Editing an antibody Fv against an HMA domain-containing protein

The target is an HMA domain-containing protein, possibly just one domain of it, with this sequence: MEENNMKKKFKLQDLDCANCAAKMEEAIKKIEGVSDATVSFMAQKMTIEADDSRFDEIMKEVVSVCRKVEPDCVILL

Its site spans lysine-rich strands, a helix bearing charged and nonpolar side chains, and loops that include the hydrophobic C-terminal tail.

The binder is an antibody Fv that starts as: VH: QVQLVQSGAEVKKPGASVKVSCKASGYGFFFYVINWVRQAPGQGLEWMGWITPIQGATDYAQKVQGRVTMTADTSTSTAYMDLRSLRSDDTAVYYCARVDVSEDSIFMSVWGQGTTVTVSS VL: DIVMTQTPLSLSVTPGQPASISCKSSQSLLDGDGDTQLYWYLQKPGQPPQLLIYEVSNRFSGVPDRFSGSGSGTDFTLKISRVEAEDVGIYYCMQDLEFPLTFGQGTKVEIK

All structures and binding effects here are computed, with no experimental measurement behind them. Binder residues carry H: for the heavy chain or L: for the light chain, and target residues have no prefix. Numbering is sequential along each chain, not by an antibody scheme. Each round edits the best design so far, called the reference, and is compared with it.

Round 1. What does H:F30->D do in CDR-H1?

Prediction: The edit is expected to help, and it enters the reference. The phenylalanine lies against K60 on the helix, whereas the aspartate has no steady partner, and H:Q55 loses contact with V74. The contacts do not explain the gain, though a negative charge may suit this lysine-rich surface.

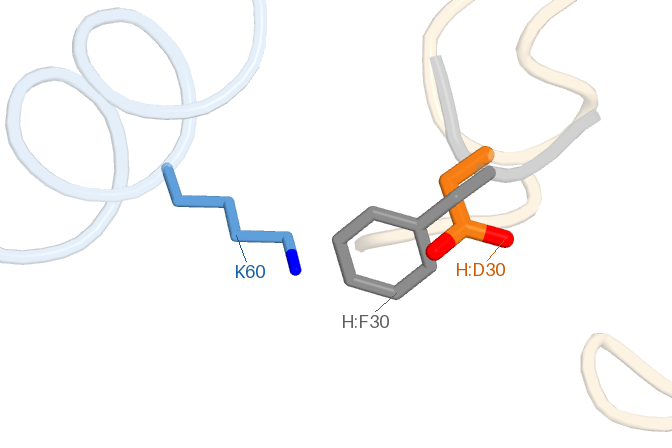
H:F30->D near K60, with the old side chain gray, the new one orange and target residues blue. Only one of the repeated predictions is pictured each time, with dashes for its possible hydrogen bonds; some don't hold up in repeat predictions, and the text doesn't count them.

Round 2. How does L:D96->M fare in CDR-L3?

Prediction: The modelled interface deteriorates, so the aspartate stays. Methionine keeps the backbone hydrogen bond to K11 but has no charge to sustain the salt bridge. That loss probably outweighs an added contact between H:I54 and V63.

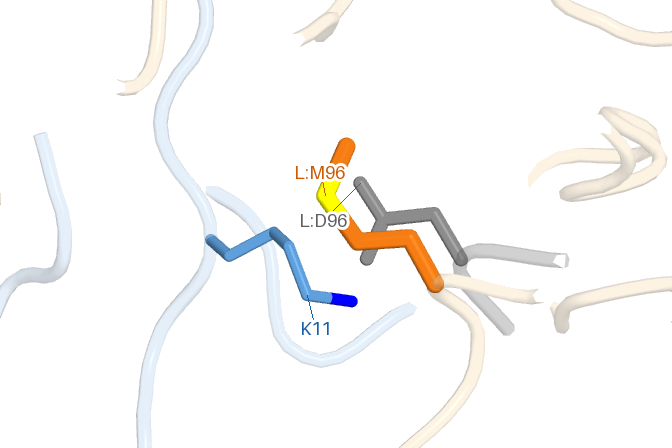
L:D96->M beside K11.

Round 3. What about L:D96->R at the same position?

Prediction: The edit is expected to hurt greatly and is dropped. No reliable bound structure emerges, so the new contacts are unknown. Replacing the acidic partner of K11 with a positive charge is a plausible cause.

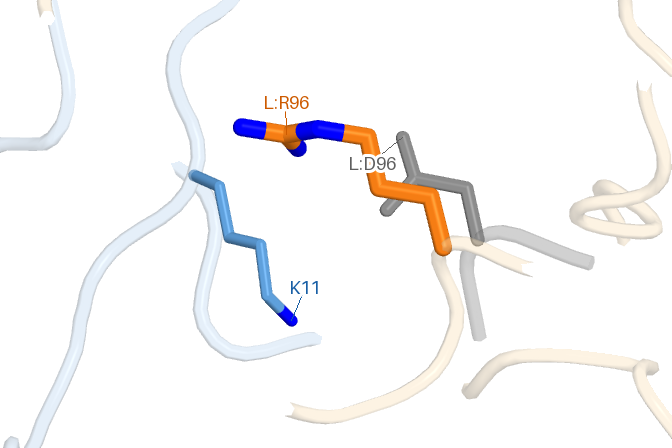
L:D96->R beside K11.

Round 4. What follows from H:V101->H in CDR-H3?

Prediction: Predicted affinity increases sharply, and the histidine is carried forward. Valine only rests against K8 and F10. Histidine keeps those contacts, reaches L77, and hydrogen-bonds to the backbones of K9 and L77. Its ring can both pack and offer polar nitrogens, which seems to suit the place where strand meets tail.

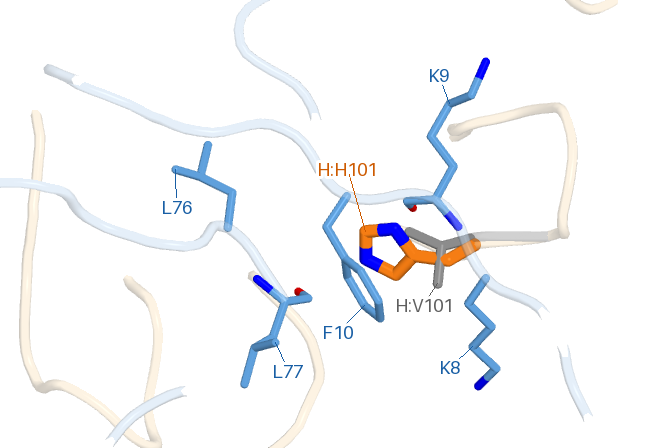
H:V101->H among K8, K9, F10, L76 and L77.

Round 5. How does H:F31->R affect the interface at the helix?

Prediction: It is predicted to be strongly deleterious and is discarded. Phenylalanine lies across D56 and K60, while arginine forms a salt bridge with D56 but leaves K60. The new ion pair apparently cannot replace the ring's packing, and the nearby lysine may repel the arginine.

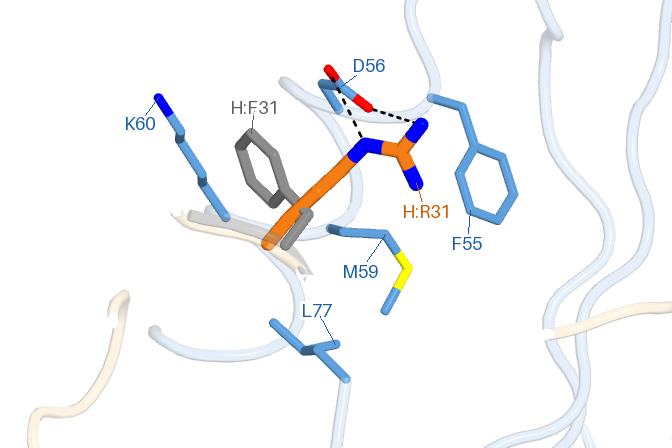
H:F31->R with F55, D56, M59, K60 and L77.

Round 6. What do H:Y32->R, H:H101->F and L:G32->D do together?

Prediction: The modelled interface deteriorates severely, and none is kept. H:R32 trades the tyrosine's hydrogen bond to K8 for a salt bridge with D56, and L:D32 settles against A43. H:F101 touches K8 and F55 but lacks the histidine's hydrogen bonds and its contacts with F10 and L77. The backbone bonds from H:S102 to K9 and H:E103 to K7 also vanish. Disrupted pairing with the strand may be the cause, but no single edit can be blamed.

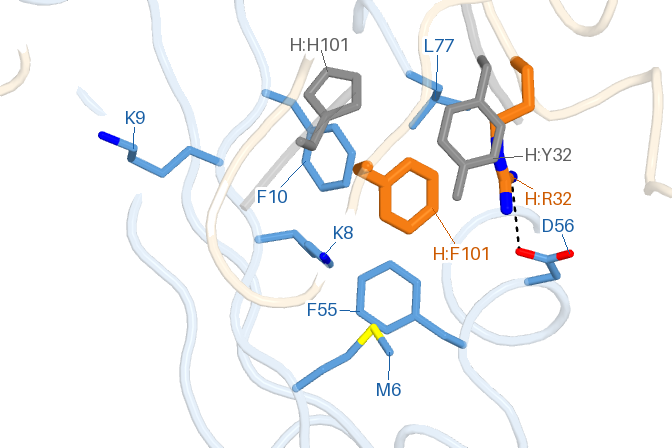
H:H101->F and H:Y32->R with nearby residues including K8, K9, F10, F55 and D56.

Round 7. What is the effect of H:E103->D in CDR-H3?

Prediction: It is predicted to be neutral, and the reference stands. Both acids lean on K7 and pair with it backbone to backbone, a bond that should depend little on side-chain length.

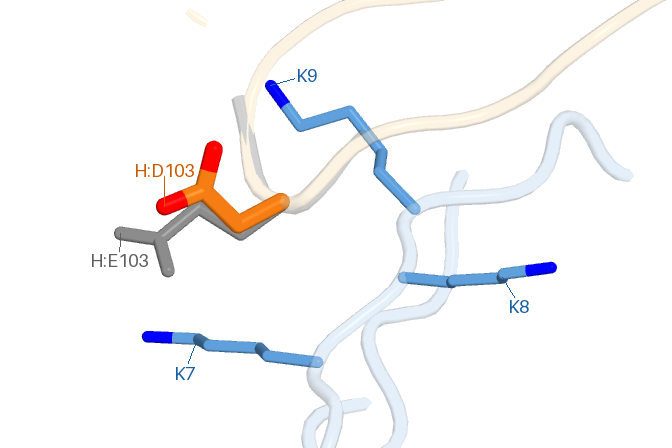
H:E103->D alongside K7, K8 and K9.

Round 8. How does L:D96->R fare now that H:H101 is present?

Prediction: Predicted affinity decreases, and the aspartate is retained. This time there is a structure to read: arginine keeps the backbone hydrogen bond to K11 and L:L97 adds another, but the salt bridge is gone. Backbone bonding seems a poor substitute for the charge pair.

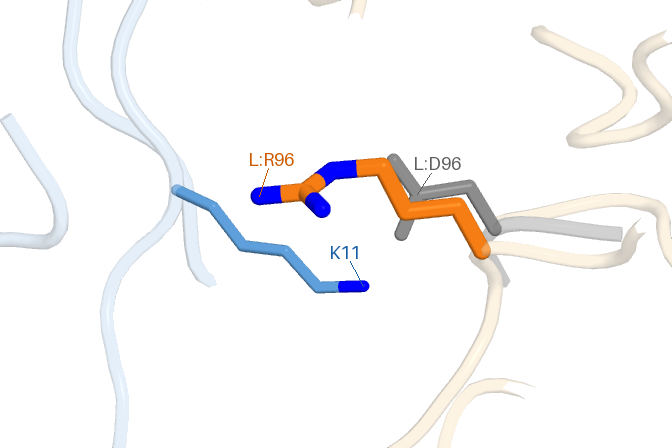
L:D96->R next to K11.

Round 9. What does L:D35->Q do in CDR-L1?

Prediction: Predicted affinity holds about level, and the edit is not adopted. The salt bridge with K9 gives way to a glancing contact. Neighbouring L:D33, which also pairs with K9 in the starting design, may make this charge dispensable.

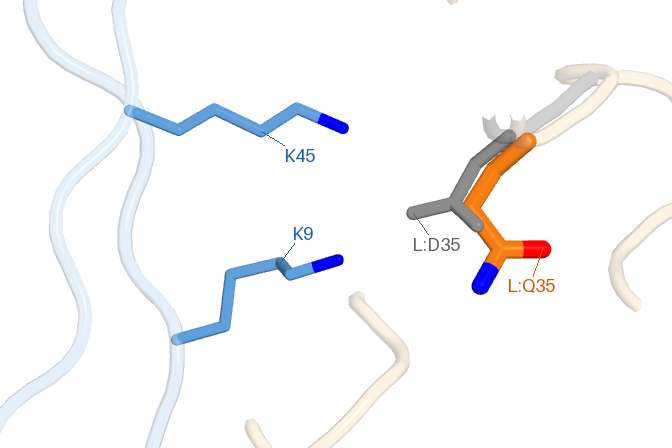
L:D35->Q near K9 and K45.

Round 10. What comes of combining H:F31->E, H:V33->F and H:S102->E?

Prediction: The set is expected to hurt badly and is rejected. In the reference, H:F31 covers D56 and K60, H:V33 sits against L76 and L77, and H:S102 bonds to the K9 backbone. The variant cannot be placed on the target with confidence, so lost aromatic packing and crowding at the tail are only guesses.

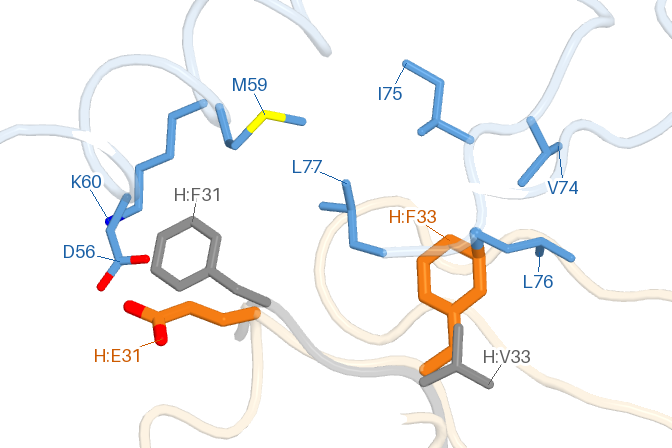
H:V33->F and H:F31->E with D56, M59, K60 and the tail from V74 to L77.

Round 11. How does L:G32->S play out in CDR-L1?

Prediction: It is predicted to be neutral, so glycine remains. Glycine only brushes M42 and A43, whereas serine hydrogen-bonds to both backbones. Meanwhile H:I106 loses contact with K11. That loss, or the cost of stripping water from the hydroxyl, may cancel the new bonds.

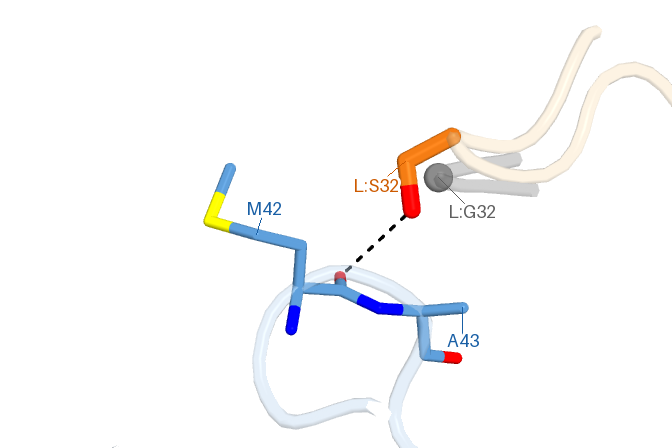
L:G32->S beside M42 and A43.

Round 12. What happens with H:T52->G in CDR-H2?

Prediction: Predicted affinity is essentially unchanged, and threonine stays. It grazes V74 and I75, and glycine makes no lasting contact, so there is probably little to lose in this reference.

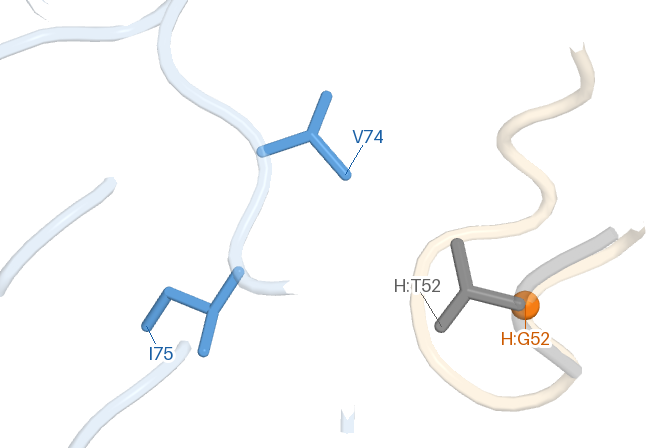
H:T52->G near V74 and I75.

Round 13. And H:Q55->F, in the same loop?

Prediction: It is predicted to be deleterious and is set aside. Glutamine touches V63 and hydrogen-bonds to the I75 backbone. Phenylalanine keeps V63 and reaches R67 but cannot make that bond, which suggests the polar link is worth more than extra bulk.

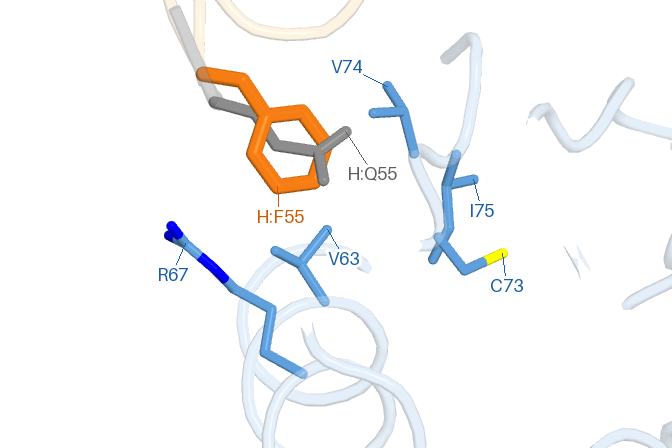
H:Q55->F among V63, R67, C73, V74 and I75.

Round 14. What is the joint effect of H:G28->S, L:D35->N and L:Q37->E?

Prediction: The modelled interface improves, and all three enter the reference. H:S28 turns a faint contact with D56 into a hydrogen bond, and L:E37 turns one with K45 into a salt bridge, while L:N35 gives up the bridge to K9. Elsewhere H:T52 meets L76 and H:D59 bonds to Q13, though L77 loses its backbone bond with H:V33 and its packing with H:H101. The new polar pairs plausibly outweigh the losses, but the credit belongs to the set.

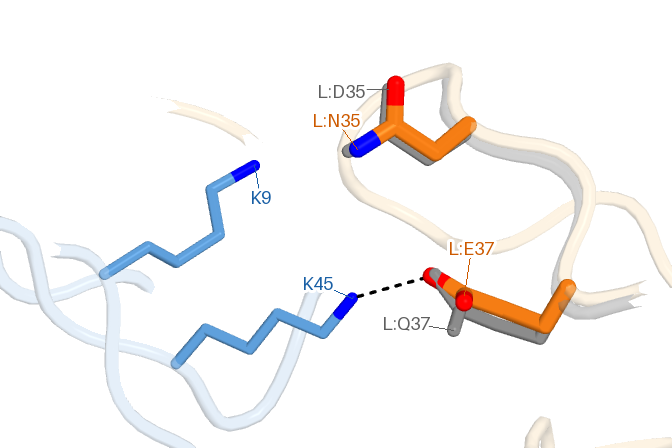
L:D35->N and L:Q37->E with K9 and K45.

Round 15. How do H:S102->V, L:D31->G and L:N35->D fare as a group?

Prediction: They are predicted to be neutral together and are not carried forward. L:G31 loses the salt bridge to K45, while L:D35 restores one to K9. H:V102 drops the backbone bond with K9, but H:E103 takes it over, and H:D104 pairs with K7. Although H:Y32 also loses its bond to K8, the exchanges appear to balance.

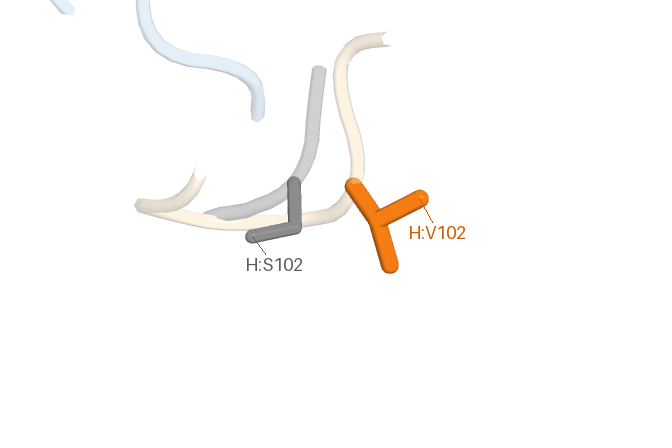
H:S102->V, with no target residue close enough to draw.

Round 16. What does L:D96->S do?

Prediction: Predicted affinity decreases steeply, and the reference is kept. The salt bridge with K11 is replaced by a backbone hydrogen bond. Other contacts shift too: H:Y32 releases K8, for example, and H:V33 regains its bond with L77. Serine, methionine and arginine differ widely, so their shared lack of negative charge is the likeliest explanation.

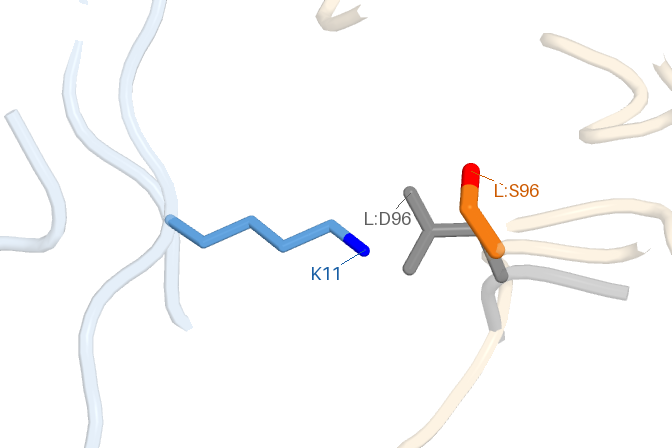
L:D96->S beside K11.

Round 17. What results from L:D33->E in CDR-L1?

Prediction: The edit is expected neither to help nor to hurt, and aspartate stays. Aspartate forms salt bridges with K9 and K45, whereas the longer glutamate keeps K9 and the contact with A43 but leaves K45. L:D31 and L:E37 may already give that lysine enough partners.

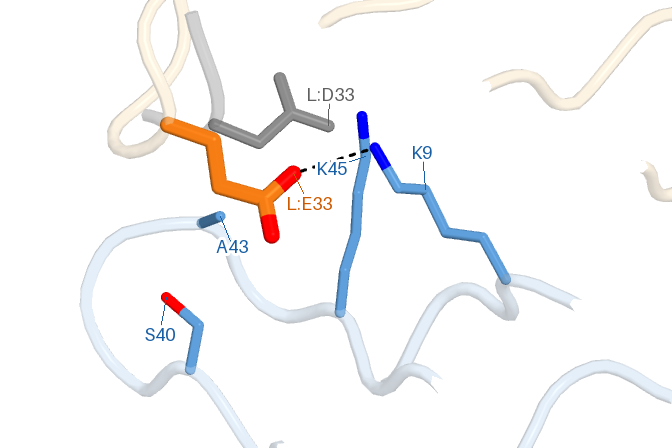
L:D33->E among K9, S40, A43 and K45.

The best design overall carries H:G28->S, H:F30->D, H:V101->H, L:D35->N and L:Q37->E. Its interface is modelled with confidence, and it is predicted to be far better than the start. Its sequence is: VH: QVQLVQSGAEVKKPGASVKVSCKASGYSFDFYVINWVRQAPGQGLEWMGWITPIQGATDYAQKVQGRVTMTADTSTSTAYMDLRSLRSDDTAVYYCARVDHSEDSIFMSVWGQGTTVTVSS VL: DIVMTQTPLSLSVTPGQPASISCKSSQSLLDGDGNTELYWYLQKPGQPPQLLIYEVSNRFSGVPDRFSGSGSGTDFTLKISRVEAEDVGIYYCMQDLEFPLTFGQGTKVEIK

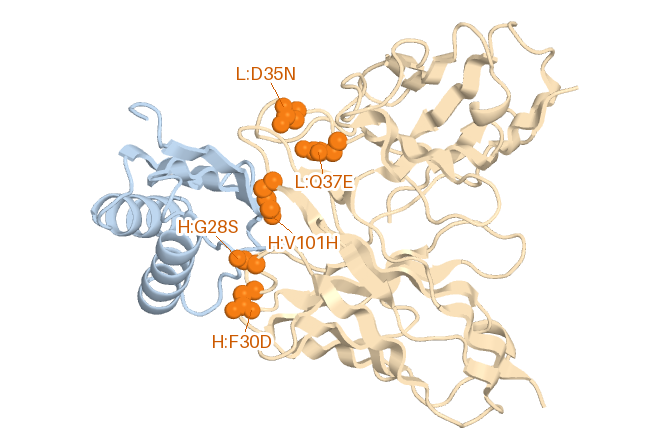
The whole final complex, with the target pale blue, the binder pale orange and side chains that differ from the start as orange spheres.

Against this target, the predictions favor acidic light-chain residues facing the lysines. The clearest case is L:D96 opposite K11. Around K9 and K45, L:D31, L:D33 and L:E37 form an acidic cluster that tolerates some rearrangement. Along the strand, they favor histidine at H:101, which both packs and hydrogen-bonds, followed by CDR-H3 backbone pairing with K7 and K9. At the helix and tail, they favor aromatic H:F31 and hydrogen-bonding H:Q55, with H:V33, H:W50, H:I54 and L:F99 supplying nonpolar cover for L76 and L77. At the rim, aspartate is preferred to phenylalanine at H:30, and H:S28 offers D56 a small polar partner.

The edits to avoid, on these predictions, are those that remove the negative charge at L:96, put arginine at H:31, or trade the hydrogen bond at H:55 for a nonpolar ring. Phenylalanine at H:33 or H:101 also calls for caution, though each appears only in an unfavorable combination.